Side-chain replacements in an antibody Fv against a RelE/ParE family toxin

The target is a type II toxin-antitoxin system RelE/ParE family toxin from Campylobacterales.

Target sequence: MVWNVEFVNEKAKSEFVELPQELLARGTRIIELLERKGNAVGEPHTKNIGDGLFEIRIKASNRIARSIYCYEVNKRIIVLLTFIKKSNKIPKNMLDLAKIKGF

Starting Fv, numbered sequentially along each chain: VH: QVQLQQSGPRLVRPSQTLSLTCAISGDSVSNAAYAWSWIRQSPSRGLEWLGRTFADDSEFNKYAVSVESRITVNPDTSRNQFTLQLNSVTPEDTALYYCARVDYVGGTWDLFEYWGQGTLVTVSS VL: QSALTQPASVSGSPGQSITISCTGTSSDIGGYDSIHWYQQHPDKAPKVLLYEVSKRPSGVSSRFSGSKSGNTASLTISGLQAEDQADYHCQSRTSYSPAVFGGGTKLTVL

The predicted pose of the binder on its target:
């Protein structure tokens, strides 16, 4: 059964597609996995981060990125934002932005 | 230069397992930028994609619906190669089999940039 | 049964232009720009000729060009040469498969 992965707006899409090539390729593999398996995908590829939000965990070479997403009705997955991680924590401003976009 | 060298039997009996190997030089099967795939060609069906593997995580493997119940594509990082296993073959599986490196373009891995030399496999009694 | 329809054969004389069509549906060619063309000489593996509709790899002559309109992709060969005699395969994708192929076209240079 196919799930639909969408970006909430053009900015969210641009953040993802403008990732450096190695991160973009890895992130795309996980998006393809989400399209096939939806909410059955879990660690190490995705993680529930609370409040209806989930993260795609993208690691390639020496860099790490995250895409924040939520589930919607009719097997839709909405990517809210993507960023390159500078620390082990998701910045609070990114979490706040994701909550606004997801609801 | 990337080169793919195929090996394996050319005659397989019906109901047996077809096994082919693709050895890689000039690149690594573990290179996360690429997928590794098997494609076959027959006069009646033309080119037919069979499946692909990523060496670092088999959860990303994908197989054509037509063979998904019978196929396994496995990397072997220690020998820098990948294999095809196709179980329970019939004469309809007679074809020229190719391995290929799959490049990422257009939002997915779908460009077959480097091909092996091909192995004609006949399934017959 | 190929998912994409190509003519079984086409022919042309040296110096002429020819076009090979590849027709699918809105679920493949019409929905994606992941459209690739391969050239295959006798007893050889296919070789990438064009990718993403119209892009040429390094070393492929500018005589080869590609386009798409609606559900049909087209490969055009201008200034036809004897070495262009080969089989030509188109490829697209669907939401389920990264690769669906046409049945192939045999080009004869007269």
């Amino acid at each position: 059964m196919v799930w639909n992965v969408e970006f909430v707006n053009e900015k969210a899409k641009s953040e993802f597609v403008e990732l450096p090539q190695e991160l973009l390729a890895r992130g795309t593999r996980i998006i393809e996995l989400l399209e096939r398996k939806g909410n059955a995908v879990g660690e190490p590829h995705t993680k529930n981060i609370g409040d209806g939000l989930f993260e795609i965990r993208i690691k390639a070479s020496n860099r790490i990125a995250r895409s924040i997403y939520c589930y919607e009705v009719n097997k839709r997955i909405i990517v809210l934002l993507t960023f390159i991680k500078k620390s082990n924590k998701i910045p609070k401003n990114m979490l706040d932005l994701a909550k606004i976009k997801g609801f | 230069q990337v080169q793919l060298q195929q090996s394996g039997p050319r005659l397989v009996r019906p109901s047996q397992t077809l096994s082919l190997t693709c050895a890689i030089s000039g690149d690594s099967v573990s290179n996360a930028a690429y997928a590794w795939s098997w494609i076959r060609q027959s006069p009646s069906r033309g080119l037919e994609w069979l499946g692909r593997t990523f060496a670092d995580d088999s959860e990303f493997n994908k197989y054509a619906v037509s063979v998904e119940s019978r196929i396994t594509v496995n990397p072997d990082t220690s020998r820098n190669q990948f294999t095809l296993q196709l179980n329970s073959v019939t004469p309809e599986d007679t074809a020229l089999y190719y391995c290929a490196r799959v490049d990422y373009v257009g939002g997915t891995w779908d460009l077959f940039e480097y091909w092996g030399q091909g192995t004609l496999v006949t399934v017959s009694s | 049964q190929s998912a994409l329809t190509q003519p079984a054969s086409v022919s042309g004389s040296p110096g002429q232009s020819i076009t090979i069509s590849c027709t699918g549906t809105s679920s493949d060619i019409g929905g994606y720009d992941s459209i690739h063309w391969y050239q295959q000489h006798p007893d050889k593996a296919p070789k990438v000729l064009l990718y993403e509709v119209s892009k040429r790899p390094s070393g492929v002559s500018s005589r080869f060009s590609g386009s798409k309109s609606g559900n049909t992709a087209s490969l055009t060969i201008s200034g036809l040469q004897a070495e262009d005699q080969a089989d030509y395969h188109c490829q697209s994708r669907t939401s389920y498969s990264p690769a669906v192929f046409g049945g192939g076209t045999k080009l004869t240079v007269l």

Nothing here is measured: all structures and outcomes are computed predictions.

1. Will heavy-chain E59->W let the binder engage the target more strongly? Result: No, less strongly than the starting design, by prediction. In CDR-H2, E59 forms a salt bridge with target K37, hydrogen-bonds to target H45 and R36 (the latter through backbone), and rests against target L33. The variant cannot be placed reliably, but losing the acid beside this basic patch is a plausible cost.

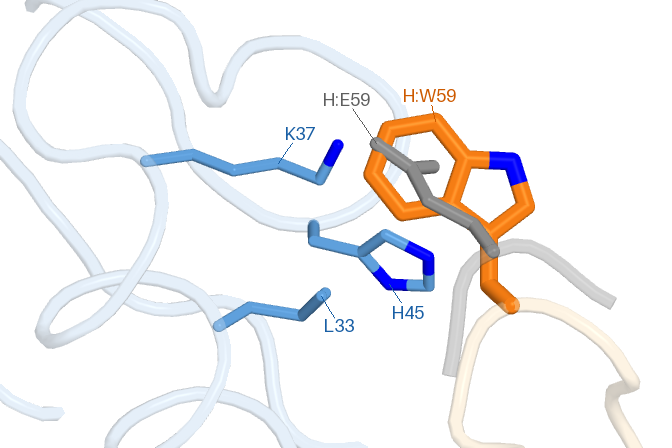
Heavy-chain E59->W near target L33, K37 and H45, with the old side chain gray, the new one orange and target residues blue. Each close-up shows one of several predicted models, with close polar atoms joined by dashes; some don't hold up in repeat predictions, and the text doesn't count them.

2. Is heavy-chain R52->Y + F60->Q a help, a hindrance, or neither? Result: A predicted hindrance. Both sit in CDR-H2, where R52 pairs with target E32 and F60 lies against target R29, I30, L33 and H45. A charge and a hydrophobic ring go together, and the new arrangement is uncertain, so neither replacement can be singled out.

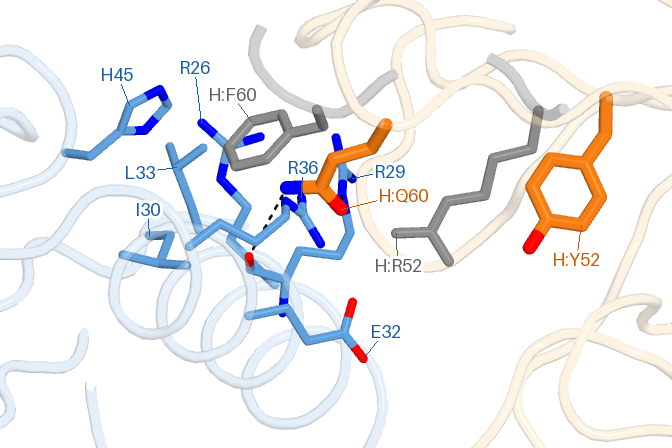
Heavy-chain R52->Y + F60->Q with target R29, I30, E32, L33 and H45.

3. Would we regret ordering heavy-chain E59->K + Y104->Q? Result: Probably; predicted binding gets worse. Lysine reverses the charge facing target K37, while glutamine replaces a CDR-H3 tyrosine that both touches and hydrogen-bonds to target T28. Either could hurt, and there is no dependable structure to consult.

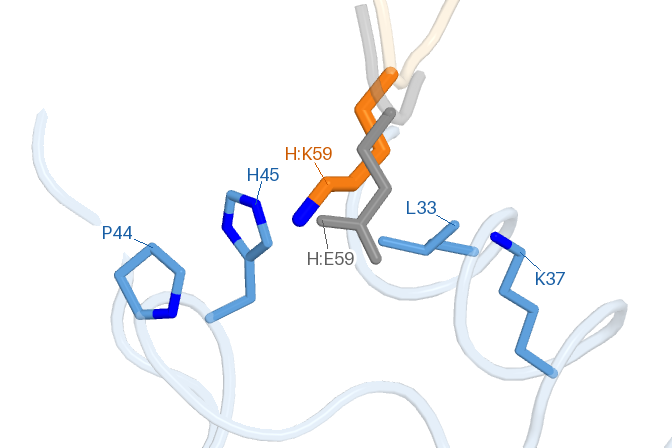
Heavy-chain E59->K with target L33, K37, P44 and H45.

4. Does the heavy-chain F60->Y + T108->Y variant bind more tightly than the current lead? Result: No; modelled binding is weaker. Position 60 gains a hydroxyl, and a bulky ring replaces T108, which hydrogen-bonds from CDR-H3 to target E32. Where either tyrosine settles is unclear.

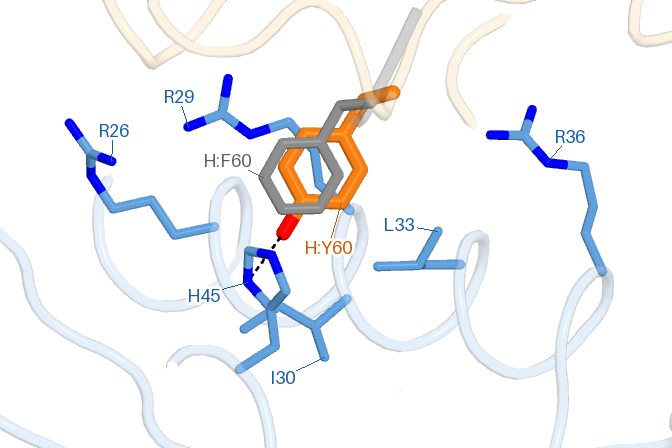
Heavy-chain F60->Y with target R29, I30, L33 and H45.

5. Will heavy-chain F60->Y alone strengthen the binder's hold? Result: No, the predicted hold is weaker. One added hydroxyl is enough to do harm. Although the variant's placement is unreliable, a reasonable inference is that the hydrophobic surface around target I30 and L33 accepts polar groups poorly, since burying one costs its hydrogen bonds to water.

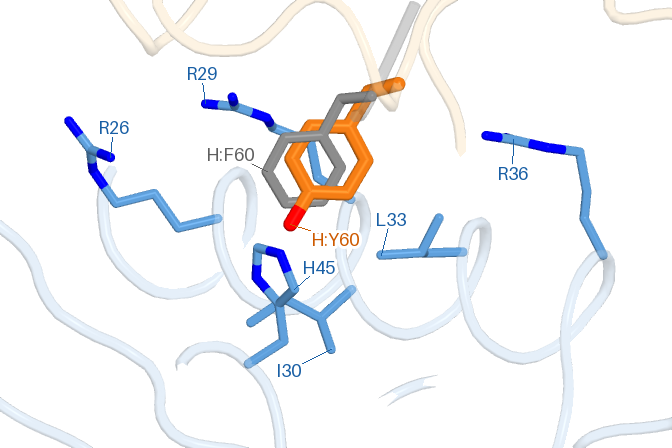
Heavy-chain F60->Y with target R26, R29, I30, L33, R36 and H45.

6. What is the verdict on heavy-chain R52->L: help, hindrance, or neither? Result: A hindrance, as computed. Leucine removes a positive charge close to target R36, but also gives up the salt bridge to target E32. No clear binding geometry emerges; the attraction presumably outweighs the repulsion.

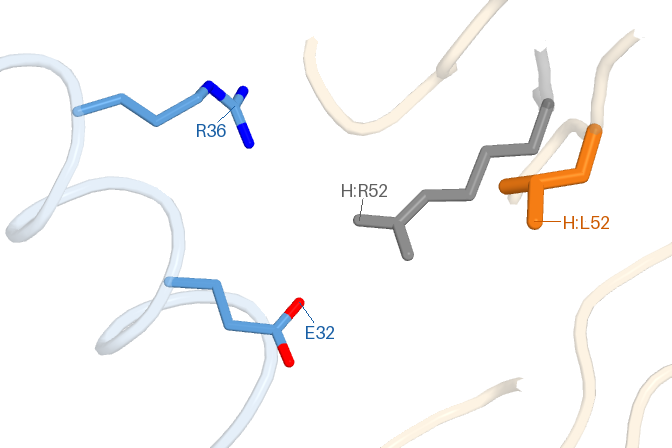
Heavy-chain R52->L with target E32 and R36.

7. Is heavy-chain R52->W a replacement we would regret? Result: Probably; binding is expected to worsen. Tryptophan offers bulk but no charge to pair with target E32, and its own contacts are uncertain. Tyrosine, leucine and tryptophan all appear in poorer variants, suggesting that this position needs its positive charge.

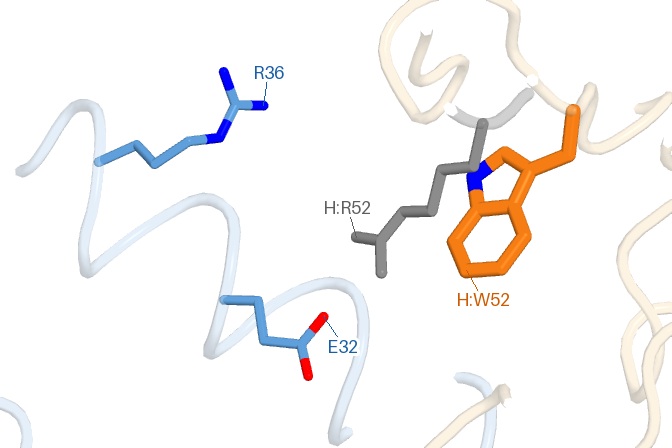
Heavy-chain R52->W with target E32 and R36.

8. Does the heavy-chain A32->E variant bind more tightly than the current lead? Result: Yes, it is predicted to, and it becomes the current lead. The CDR-H1 alanine only grazes target R29, and the glutamate makes no persistent contact, so the contacts do not explain the gain. Longer-range attraction to the target's arginines is one possibility.

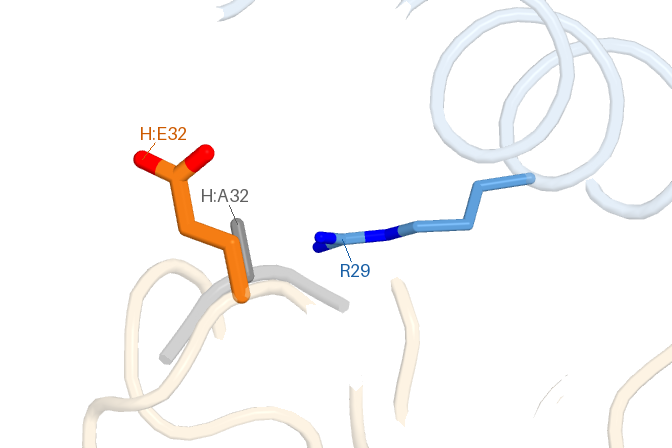
Heavy-chain A32->E with target R29.

9. Will heavy-chain F60->Y + W109->D let the binder engage more strongly? Result: No, far less strongly, by prediction. In CDR-H3, W109 covers target A25, T28 and R29, a surface that a short acid could hardly match. The variant has no trustworthy placement, and because F60->Y is already unfavorable alone, the aspartate's share is unknown.

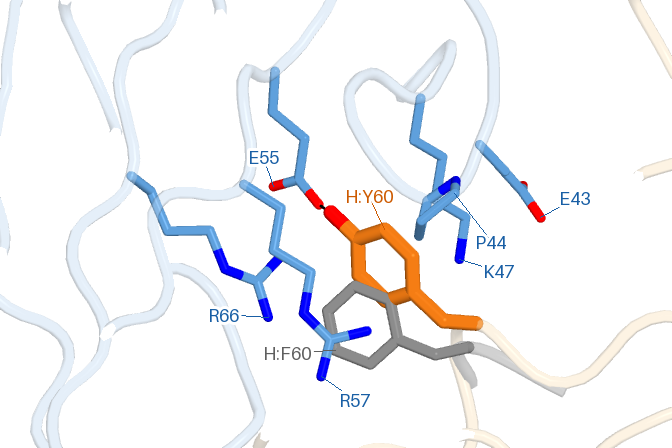
Heavy-chain F60->Y, with the old binder laid onto the new pose, near target E43, P44, K47, E55, R57 and R66.

10. Does heavy-chain D56->Q + F60->E help, hinder, or do neither? Result: It greatly hinders predicted binding. In the starting structure, D56 of CDR-H2 forms salt bridges with target R26 and R29. Glutamine removes that charge, while glutamate puts one where F60 meets hydrophobic target residues. Both are plausible costs, but the resulting complex is too uncertain to interpret.

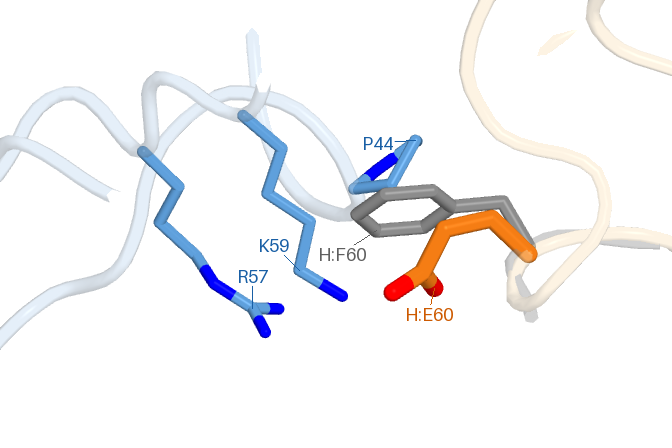
Heavy-chain F60->E, with the old binder laid onto the new pose, near target P44, R57 and K59.

11. Would we regret ordering heavy-chain W109->R? Result: No, predicted binding improves greatly, and this variant is now the current lead. Arginine keeps the contact with target T28, gives up target A25 and R29, and forms a salt bridge with target E35. Its long stem and charged tip seem suited to doing both jobs. The binder also shifts: heavy-chain E32 now pairs with target R26, touches target A60 and hydrogen-bonds to the backbone of target S61. Meanwhile heavy-chain D57 loses target H45, and heavy-chain E59 loses target L33 and R36. The gain may reflect this whole rearrangement.

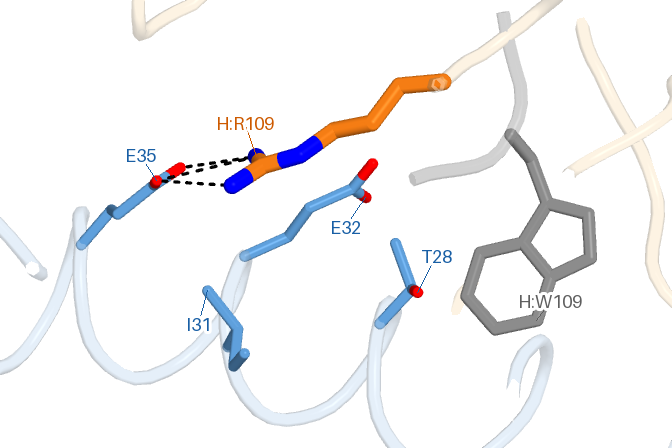
Heavy-chain W109->R, with the old binder laid onto the new pose, near target T28, I31, E32 and E35.

12. Does the heavy-chain G107->K variant bind more tightly than the current lead? Result: No; computed binding is far weaker. This CDR-H3 glycine just brushes target V17 and L24, whereas lysine brings a positive charge near target K13, probably causing repulsion. Heavy-chain E32 and Y34 lose their bonds to target R26 and Q21, respectively. New contacts from heavy-chain D57 to target R26 and heavy-chain E59 to target H45 evidently do not compensate.

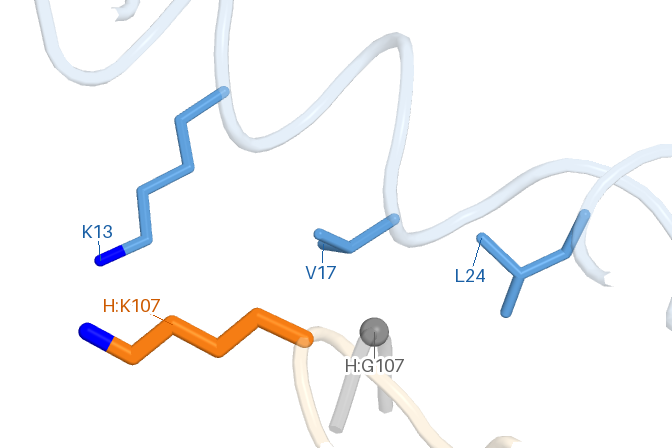
Heavy-chain G107->K with target K13, V17 and L24.

13. Will heavy-chain F54->L + V105->P let the binder engage more strongly? Result: Yes, by prediction, and both replacements join the current lead. In CDR-H2, leucine rests on target R29 as phenylalanine does. Position 105 makes no lasting target contact either way, though proline might stiffen CDR-H3. Heavy-chain D57 takes over target R26 from heavy-chain E32 and D56, and D56 also loses target R29. Heavy-chain E32 gains a backbone hydrogen bond with target R29, and heavy-chain A33 meets target E22. This variant alone cannot divide the credit.

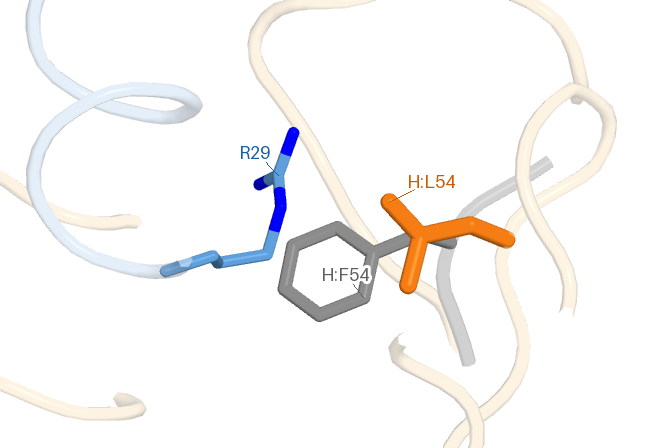
Heavy-chain F54->L with target R29.

14. Is heavy-chain E32->A + L54->F a help, a hindrance, or neither? Result: A predicted hindrance. Alanine keeps the contacts with target E22 and R29 but loses target A60 and S61. Phenylalanine still lies against target R29, yet heavy-chain Y104 loses its packing against target A25, T28 and R29. Either set of losses could matter.

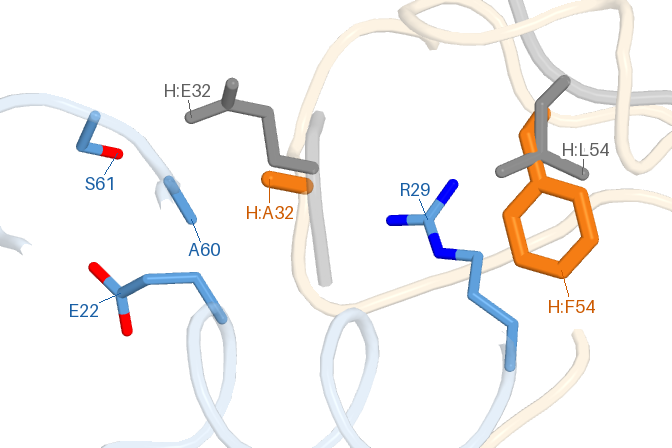
Heavy-chain E32->A + L54->F with target E22, R29, A60 and S61.

15. Is heavy-chain T108->Y a replacement we would regret? Result: Probably; modelled binding gets much worse. In the current lead, T108 only skims target T28. Tyrosine finds no stable target partner, and heavy-chain Y104 loses contact with target R29. That hardly explains so large a drop, though the ring may disturb the shape of CDR-H3.

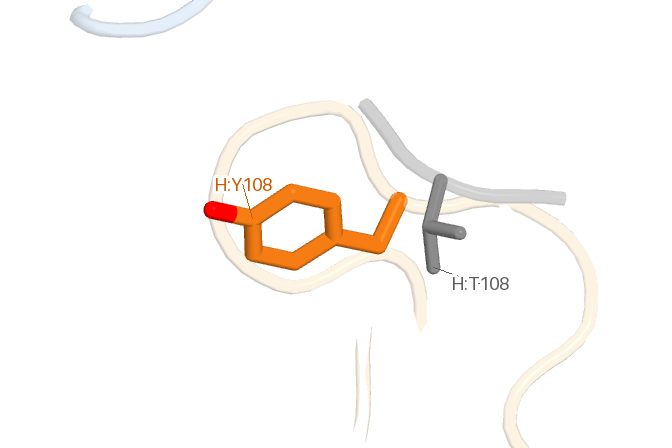
Heavy-chain T108->Y, with no target residue close enough to draw.

16. Does the heavy-chain E32->A variant bind more tightly than the current lead? Result: No, predicted binding is essentially unchanged, and the glutamate stays. Alanine again keeps target E22 and R29 while losing target A60 and S61, so those lost contacts appear dispensable here. This points to heavy-chain L54->F as the likely cost in variant 14. It also shows that a replacement that helps in one background can matter little in another.

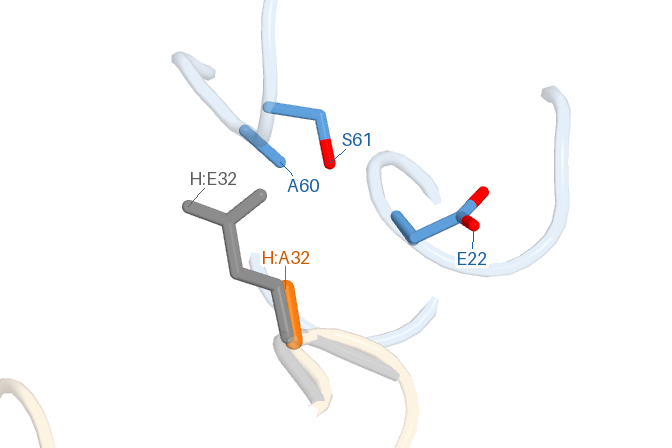
Heavy-chain E32->A with target E22, A60 and S61.

17. Will light-chain R93->F + Y96->R let the binder engage more strongly? Result: No, less strongly, as modelled. In CDR-L3, R93 forms a salt bridge with target E35, which phenylalanine scarcely reaches. Y96 lightly touches target R36, while arginine there holds no consistent contact. Light-chain S95 also loses target V2, and heavy-chain E32 loses its backbone hydrogen bond with target R29. The missing salt bridge is a plausible cause, but neither replacement is tested alone.

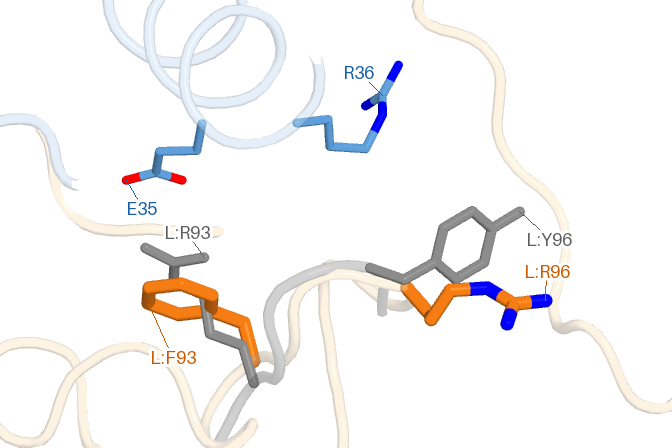
Light-chain R93->F + Y96->R with target E35 and R36.

The best design overall is variant 13, which carries heavy-chain A32->E + F54->L + V105->P + W109->R and is predicted to bind far better than the start.

Final sequence: VH: QVQLQQSGPRLVRPSQTLSLTCAISGDSVSNEAYAWSWIRQSPSRGLEWLGRTLADDSEFNKYAVSVESRITVNPDTSRNQFTLQLNSVTPEDTALYYCARVDYPGGTRDLFEYWGQGTLVTVSS VL: QSALTQPASVSGSPGQSITISCTGTSSDIGGYDSIHWYQQHPDKAPKVLLYEVSKRPSGVSSRFSGSKSGNTASLTISGLQAEDQADYHCQSRTSYSPAVFGGGTKLTVL

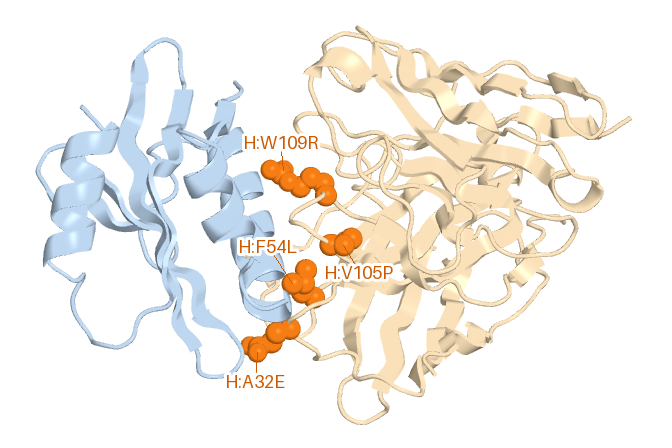
The whole final complex, with the target pale blue, the binder pale orange and side chains that differ from the start as orange spheres.

What does this target want from a binder? The predictions favor positive partners for the acids on its helix: heavy-chain R52 for target E32, and heavy-chain R109, probably with light-chain R93, for target E35. Alongside these, they favor hydrophobic packing, with heavy-chain F60 against target R29, I30 and H45, heavy-chain Y104 across target A25, T28 and R29, and apparently leucine over phenylalanine at heavy-chain 54. Acidic heavy-chain D57 and E59 meet target R26 and H45, while the glutamate at heavy-chain 32 ends up optional and heavy-chain P105 is never tested alone.

The predictions argue against uncharged residues at heavy-chain 52, tryptophan at 59 and even one added hydroxyl at 60. They also favor keeping heavy-chain G107 and T108 small: both make little contact with the target, yet lysine at the first or tyrosine at the second sharply weakens predicted binding.